# Nanobody substitutions against a Bacillota Fic family protein

Target, a Fic family protein from Bacillota: MEITDDSREIQNLKKTIEYASSNLQVGNKISYELVNEMHRIILDSVRGSQRNPGQIRTTQNWIGPRGCTIDTATFVPPIPEEVYGLLKNLYEYMNDEFEDPLLVNIALSHMQFETIHAYKDGNGRLGRALIPVQMAMLDQSTPILYMSEILELYKPSYQRNLMECRRGNVSGYIKFFLQCIIDQCNAYITSWIESKKYIKKT

Starting nanobody, numbered sequentially along the chain: QVQLVESGGGLVQVGGSLRLSCVVSGSFVFGFLRGWYRQAPGKRREMVADITGRGSTNYAGSVKGRFTISRDNAKKTSYLQMNNVKPEDTGVYYCRLNIFSDYWGQGTQVTVSS

Folding the sequences together gives this model.
Amino acid sequence: MEITDDSREIQNLKKTIEYASSNLQVGNKISYELVNEMHRIILDSVRGSQRNPGQIRTTQNWIGPRGCTIDTATFVPPIPEEVYGLLKNLYEYMNDEFEDPLLVNIALSHMQFETIHAYKDGNGRLGRALIPVQMAMLDQSTPILYMSEILELYKPSYQRNLMECRRGNVSGYIKFFLQCIIDQCNAYITSWIESKKYIKKT
Amino acid sequence: QVQLVESGGGLVQVGGSLRLSCVVSGSFVFGFLRGWYRQAPGKRREMVADITGRGSTNYAGSVKGRFTISRDNAKKTSYLQMNNVKPEDTGVYYCRLNIFSDYWGQGTQVTVSS
Repeated sequence: MEITDDSREIQNLKKTIEYASSNLQVGNKISYELVNEMHRIILDSVRGSQRNPGQIRTTQNWIGPRGCTIDTATFVPPIPEEVYGLLKNLYEYMNDEFEDPLLVNIALSHMQFETIHAYKDGNGRLGRALIPVQMAMLDQSTPILYMSEILELYKPSYQRNLMECRRGNVSGYIKFFLQCIIDQCNAYITSWIESKKYIKKT
Repeated sequence: QVQLVESGGGLVQVGGSLRLSCVVSGSFVFGFLRGWYRQAPGKRREMVADITGRGSTNYAGSVKGRFTISRDNAKKTSYLQMNNVKPEDTGVYYCRLNIFSDYWGQGTQVTVSS
């Protein structure tokens, strides 16, 4: 049972990325409905499944050390009344190429998505799932880049860079995010090279 | 490093018009939601209008049909066109950029005189 829960989270991540990519391929856009369904898929029968899958929050949340109150929180996301308007703007930004380079768009979109913190649970998982979905919008030949491994490896720096971006250091966050992409790509290249060596020697 | 500077406030007669401008400094911010808020003396700051990066607008009921929000991304500027102003429109007007944090301008005073 416990083993299948971890395996189910990985399967849910793949399913939600496939769901979103299929919708984008047939001309649909990133929308409340698409991302809500991604959220429902990602929380299906795993931790967080009792915390309103597929539903944007209607209550205030906060981020901080375990047991903190809103007054002692590290970060207080937008009030519920603002969430839909902020998401509308974010999804428009994600769907359209403005003046920002596309990888910068992905970095800023990820930061804003985590800042809005639109769901009761699963925001981190969903925000990370959106990265490869957006990369597929950039270039369909781009491999699916699962960022969870590199962001977990760099978790303290990742969390610090999110907060520094909220304090105005946007360039520092963008550099960190782009470096994570580079490091994840290099990890894939290393694994591919090692697999080729093994196959050749057998 | 993100800074917002309002301009265009001042004294305007009832029924008159005024155009407020907000210039945003900083990189990588012009595609996100821009808003105008106002605060009358002794009252809470209230939303007046906002506009998304693609130009979708939202207005408070008290200003709908009289005020128009717009943006010029090349100039990193948002505008609030105030027409047919009323005494209740008097207050300090703030521009807002809500990306990663709330950024507010210092405000510009609008005073509607009879």

All structures and binding outcomes here are computed predictions, with no experimental measurements behind them.

Trial 1. F32H changes a CDR1 phenylalanine that rests against the target's Y93 and Q112. It is predicted to weaken affinity sharply relative to the baseline (the best design so far, here the starting one), so F32 stays. No reliable binding pose emerges. Histidine is smaller and more polar, and probably fills this site less well than a phenyl ring.

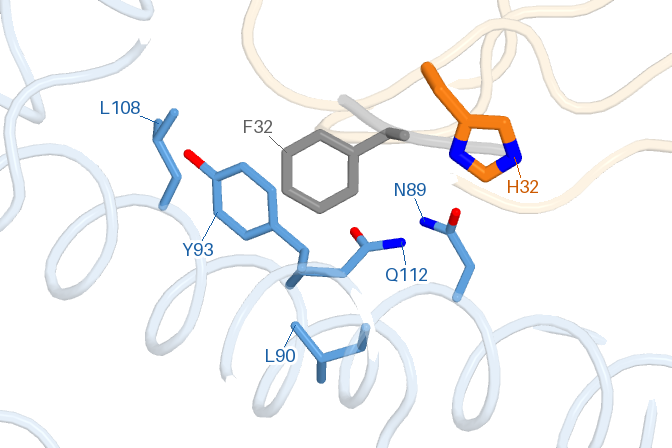
F32H overlaid on the earlier pose near target Y93 and Q112, with the old side chain gray, the new one orange and target residues blue. Dashes in these pictures mark polar contacts in a single prediction; the discussion ignores those that don't recur across predictions.

Trial 2. T52R replaces a CDR2 threonine that touches and hydrogen-bonds to E92, on a target helix. Carrying it, the binder is expected to bind far more weakly than the baseline, and T52 is kept. The model cannot place the variant with confidence. Arginine might seem a natural partner for glutamate, but its long side chain may not fit where threonine does.

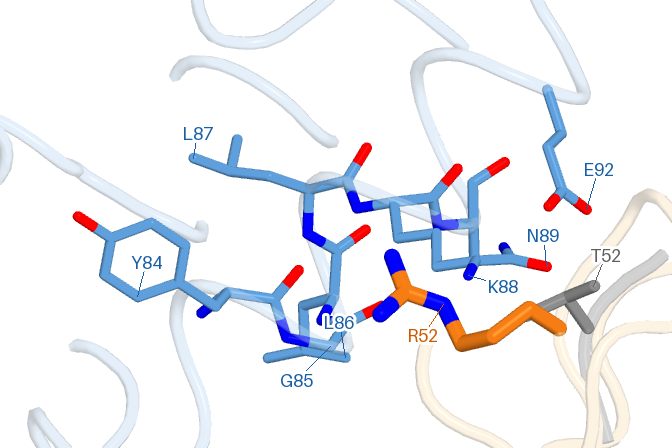
T52R overlaid on the earlier pose, with target K88, N89 and E92.

Trial 3. T52L puts leucine in place of the same hydrogen-bonding partner of target E92. The model suggests that this hinders recognition, so the baseline stands. The pose is uncertain, but leucine has no hydroxyl and would leave a nonpolar group beside a carboxylate, which is a plausible cost.

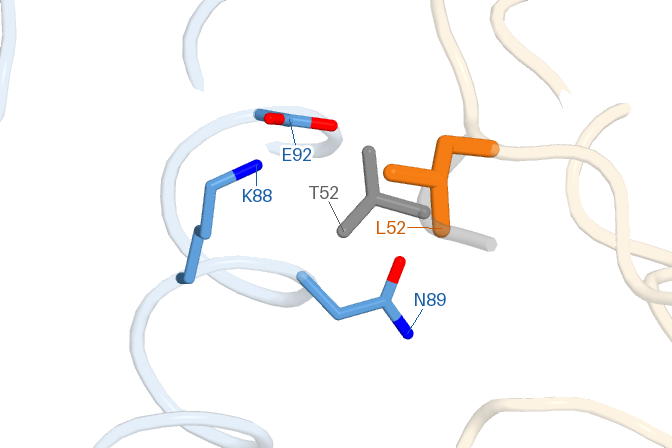
T52L beside target K88, N89 and E92.

Trial 4. T52D trades the threonine touching target E92 for an acid of similar size. The predicted outcome is a large loss of binding, and the substitution is dropped. There is no dependable structure to inspect. Aspartate normally cannot donate the hydrogen bond, and its charge would be expected to repel E92.

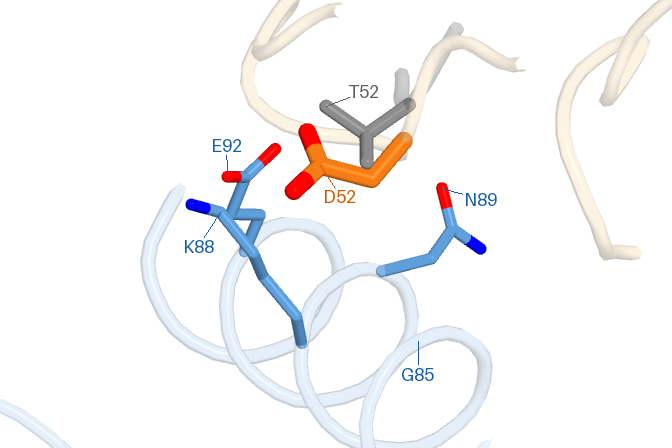
T52D overlaid on the earlier pose, near target K88, N89 and E92.

Trial 5. R96K alters the CDR3 arginine that forms a salt bridge with the target's E82. Against the baseline, the computed binding outcome is a loss, so R96 remains. The variant has no well-defined pose. Lysine keeps the charge, which suggests that arginine's reach or its flat, multi-donor guanidinium group matters here.

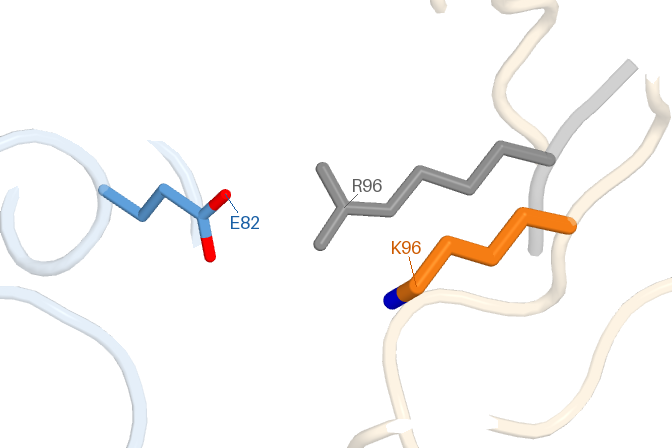
R96K with target E82.

Trial 6. G55A adds a methyl group to a CDR2 glycine that has no consistent contact with the target. Predicted affinity falls steeply, and glycine is retained. No convincing pose is found, and the contacts do not explain the result. One possibility is that the loop needs a backbone conformation that glycine adopts much more easily than alanine.

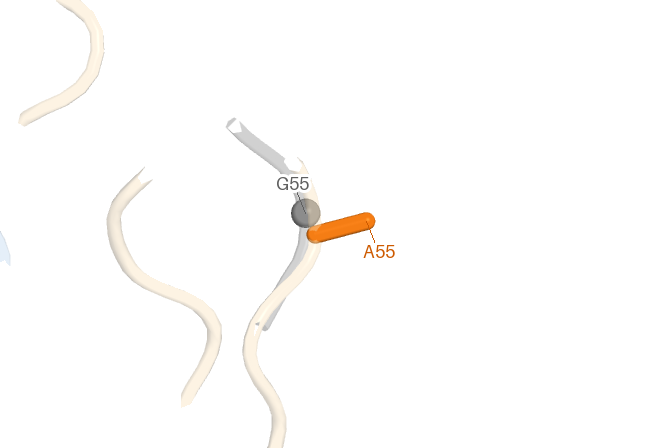
G55A overlaid on the earlier pose, with no target residue close enough to draw.

Trial 7. T52F places an aromatic ring where threonine hydrogen-bonds to target E92. The resulting interaction is modelled as weaker than the baseline's, so it is not carried forward. With the placement unresolved, the reason is an inference: the ring adds bulk on a polar stretch of helix and gives up the hydroxyl.

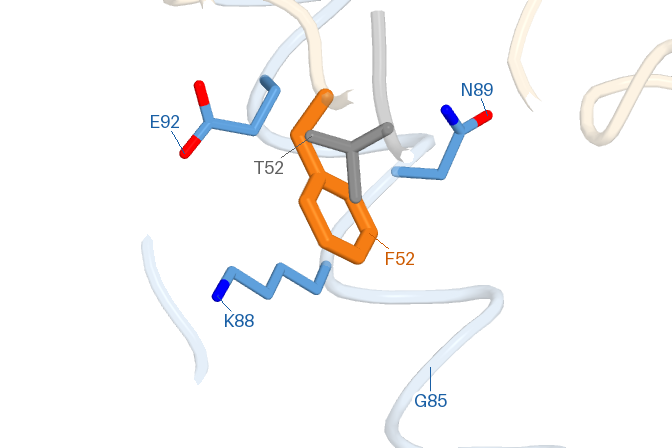
T52F near target G85, K88, N89 and E92.

Trial 8. S56T changes a CDR2 serine that only grazes the target's K88. The model suggests that it enhances recognition, and this variant becomes the baseline. T56 brushes both K88 and E92, though the contacts are too light to explain much. Threonine keeps the hydroxyl, and its extra methyl may steady the loop or fill a little space at the edge of the interface.

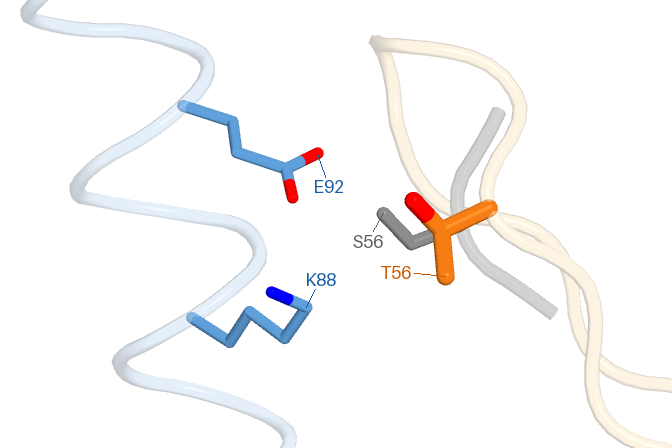
S56T with target K88 and E92.

Trial 9. T52I, on the S56T baseline, swaps the threonine bonded to target E92 for another beta-branched residue. The computed result is a heavy loss of binding, so T52 again stays. The complex is not confidently modelled. Since branching alone is not enough, the likeliest reading of the replacements here is that the site wants a small, neutral hydrogen-bond donor.

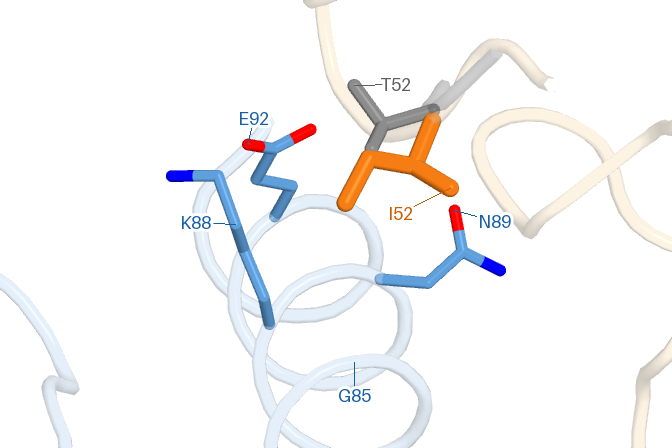
T52I overlaid on the earlier pose, near target K88, N89 and E92.

Trial 10. R54G removes a CDR2 arginine that lies against target E92 and D96, salt-bridges to D96 and sits near the like-charged target K29. Its backbone also hydrogen-bonds to E92. Compared with the baseline, the prediction is a large loss, and R54 is kept. G54 makes only backbone hydrogen bonds, to E92 and D96. Losing all side-chain contact while loosening an already glycine-rich loop could be responsible, so this does not show that the charge itself is needed.

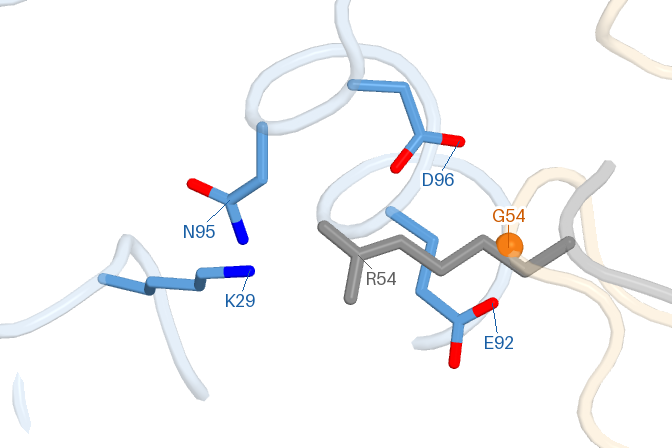
R54G with target K29, E92, N95 and D96.

Trial 11. R54F gives the same position, with its contacts to target E92 and D96, a large nonpolar side chain. This is predicted to weaken affinity greatly, leaving the baseline unchanged. The model settles on no trustworthy pose. A phenyl ring probably suits this acidic surface poorly because it cannot hydrogen-bond to the carboxylates.

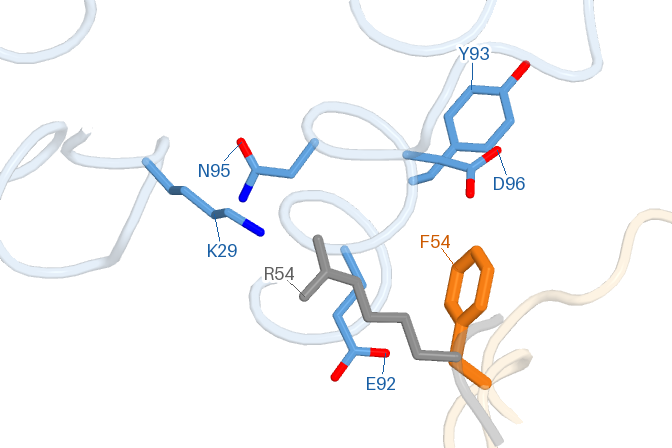
R54F near target K29, E92, Y93 and D96.

Trial 12. F28Y adds a hydroxyl to the CDR1 ring that sits on target D100, V104 and I174. The expected interaction roughly matches the baseline's, so F28 is retained. Y28 keeps those contacts and reaches target P101. Elsewhere, binder R34 picks up target N89 while binder Q1 loses target G168. The ring seems to do the work, with the hydroxyl merely tolerated.

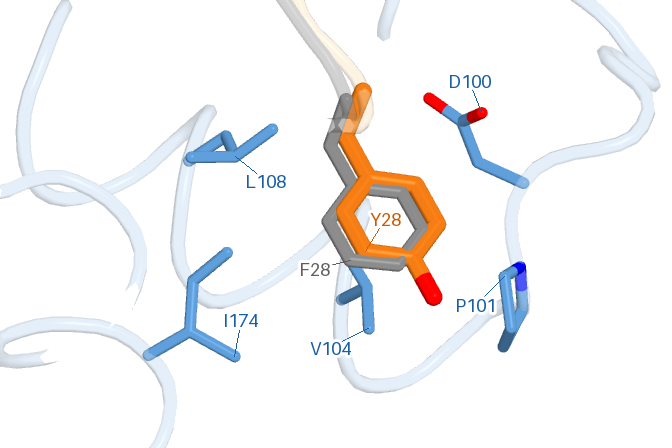
F28Y with target D100, P101, V104 and I174.

Trial 13. N98F replaces a CDR3 asparagine that touches target L86 and hydrogen-bonds to target Q112 through both side chain and backbone. The model suggests greatly enhanced recognition, making S56T+N98F the baseline. The new ring nestles among target P78, L86, Q112 and T115, and the backbone bond survives. Burying a large hydrophobic group here apparently outweighs losing the side-chain hydrogen bond and the contact between binder Q1 and target G168.

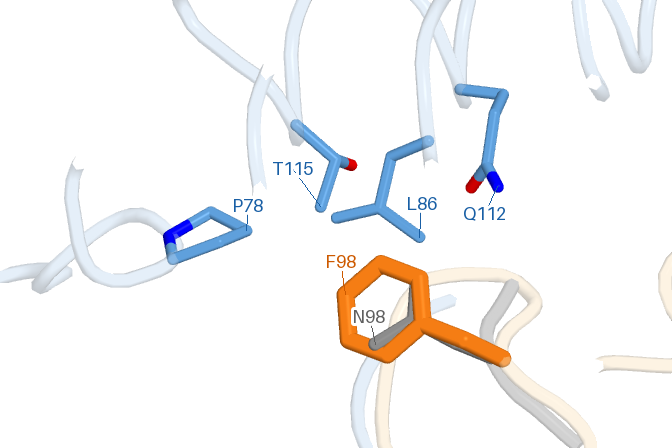
N98F among target P78, L86, Q112 and T115.

Trial 14. R96K is now tried on the S56T+N98F baseline, where arginine still salt-bridges to target E82. The predicted outcome is a large loss of binding, so R96 stays. This time there is a pose to read, and K96 makes only glancing contact with E82. That supports the idea that the salt bridge depends on arginine's length and geometry as well as its charge.

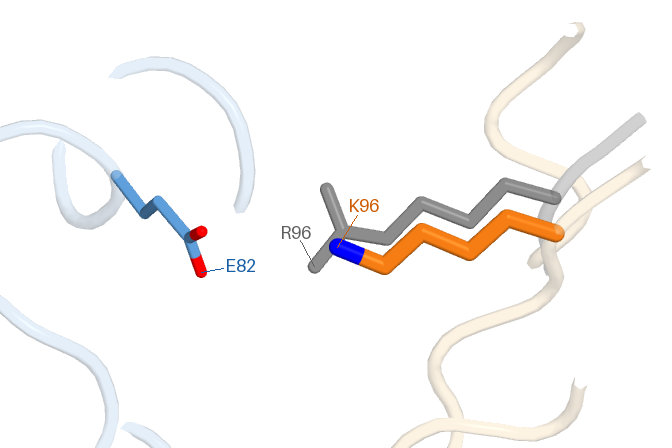
R96K beside target E82.

Trial 15. G53I adds a side chain to a CDR2 glycine whose contact is a backbone hydrogen bond to target E92. Relative to the baseline, the computed outcome is a gain, and G53I+S56T+N98F takes over. I53 hydrogen-bonds through its backbone to target N89 and E92 and packs against both, as well as target Y93, E97 and F98. Binder F30 and N73 also gain contact with the target's F98, binder F28 reaches target P101, and binder R54 is no longer close to target K29. Isoleucine probably fills space that glycine leaves empty between the helix and the following loop.

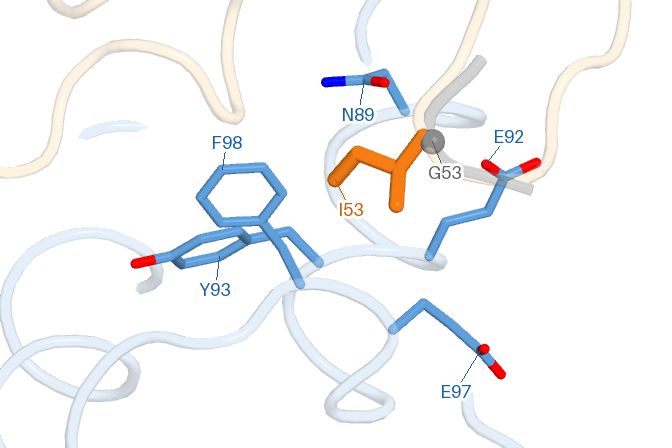
G53I with target N89, E92, Y93, E97 and F98.

Trial 16. R54T shortens an arginine that, in this baseline, salt-bridges to target E97, lies against E92 and E97, and makes a backbone hydrogen bond to E92. Predicted affinity is essentially unchanged, so the baseline keeps R54. T54 gives up E97 but retains its other E92 contacts and adds a side-chain hydrogen bond there. CDR1 contacts shift too: F28 trades target P101 for L108 and V170, F30 gains target E99, and F32 loses target Y93 and L108. With I53 present, at least, the salt bridge looks dispensable. Unlike glycine or phenylalanine, threonine offers the acidic surface a side-chain donor, which may compensate.

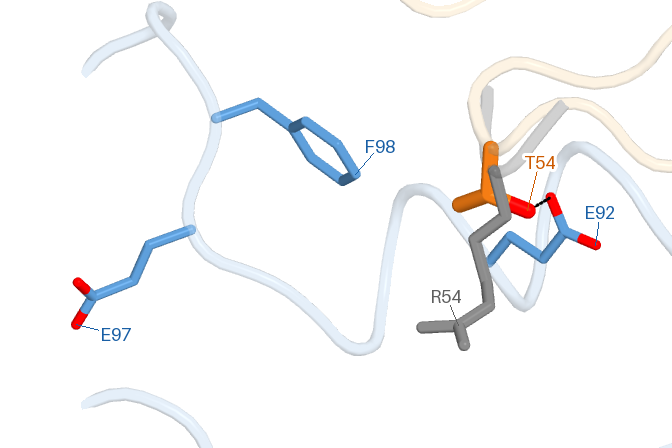
R54T near target E92, E97 and F98.

Trial 17. Y103R changes a CDR3 tyrosine that just skims target C165, R166 and G168. The binder is expected to bind about as well as the baseline, and Y103 remains. R103 hydrogen-bonds to the backbone of target C165, and binder R34 gains a bond to the backbone of target G85. These bonds may add little because they replace similar ones with water.

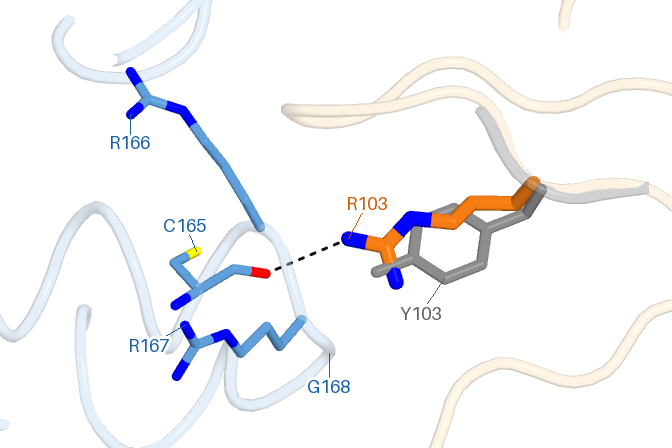
Y103R with target C165, R166, R167 and G168.

Trial 18. F98N returns asparagine to the CDR3 position whose ring packs among target P78, L86, Q112 and T115, with a backbone bond to Q112. The model suggests that this severely hinders recognition, so the binder keeps F98. The pose becomes uncertain. The reversal agrees with trial 13 and implies that I53 cannot make up for the missing ring.

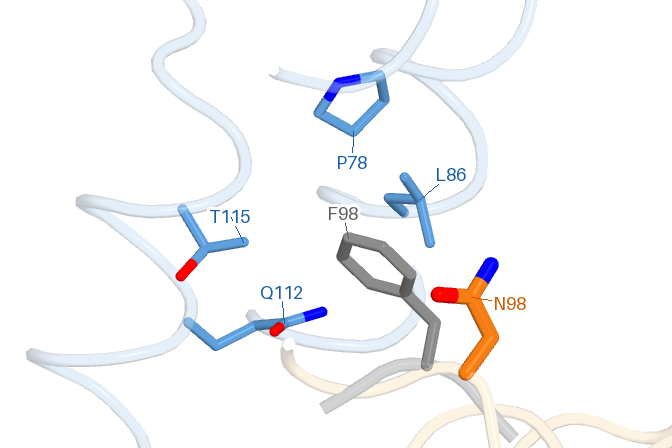
F98N near target P78, L86, Q112 and T115.

The best design overall is G53I+S56T+N98F, which has a confidently modelled interface and is predicted to bind far better than the starting nanobody.

Final sequence: QVQLVESGGGLVQVGGSLRLSCVVSGSFVFGFLRGWYRQAPGKRREMVADITIRGTTNYAGSVKGRFTISRDNAKKTSYLQMNNVKPEDTGVYYCRLFIFSDYWGQGTQVTVSS

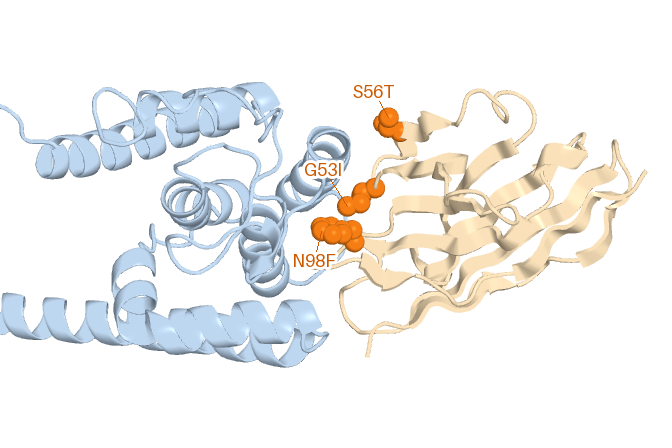
The final complex, with the target pale blue, the binder pale orange and side chains that differ from the start as orange spheres.

The predictions favor a binder that presents hydrophobic side chains to the target's helices and adjoining loops. The strongest evidence is for binder F98, against target P78, L86, Q112 and T115, followed by I53 beside target Y93 and F98. Keep phenylalanine at binder position 32, against target Y93, L108 and Q112, while position 28 accepts either phenylalanine or tyrosine over target V104 and I174. Binder F100 also packs extensively, against target L108, M111, Q112, C165, R166 and V170, although no trial tests it.

The favored polar contacts are specific: arginine at binder position 96 for target E82, and threonine at 52 for target E92. In the rest of CDR2, the models prefer a hydrogen-bonding side chain at 54 (arginine, or threonine alongside I53), glycine at 55 and threonine at 56. They disfavor bulky, nonpolar or charged replacements at 52, histidine at 32, glycine or phenylalanine at 54, alanine at 55, lysine at 96 and asparagine at 98.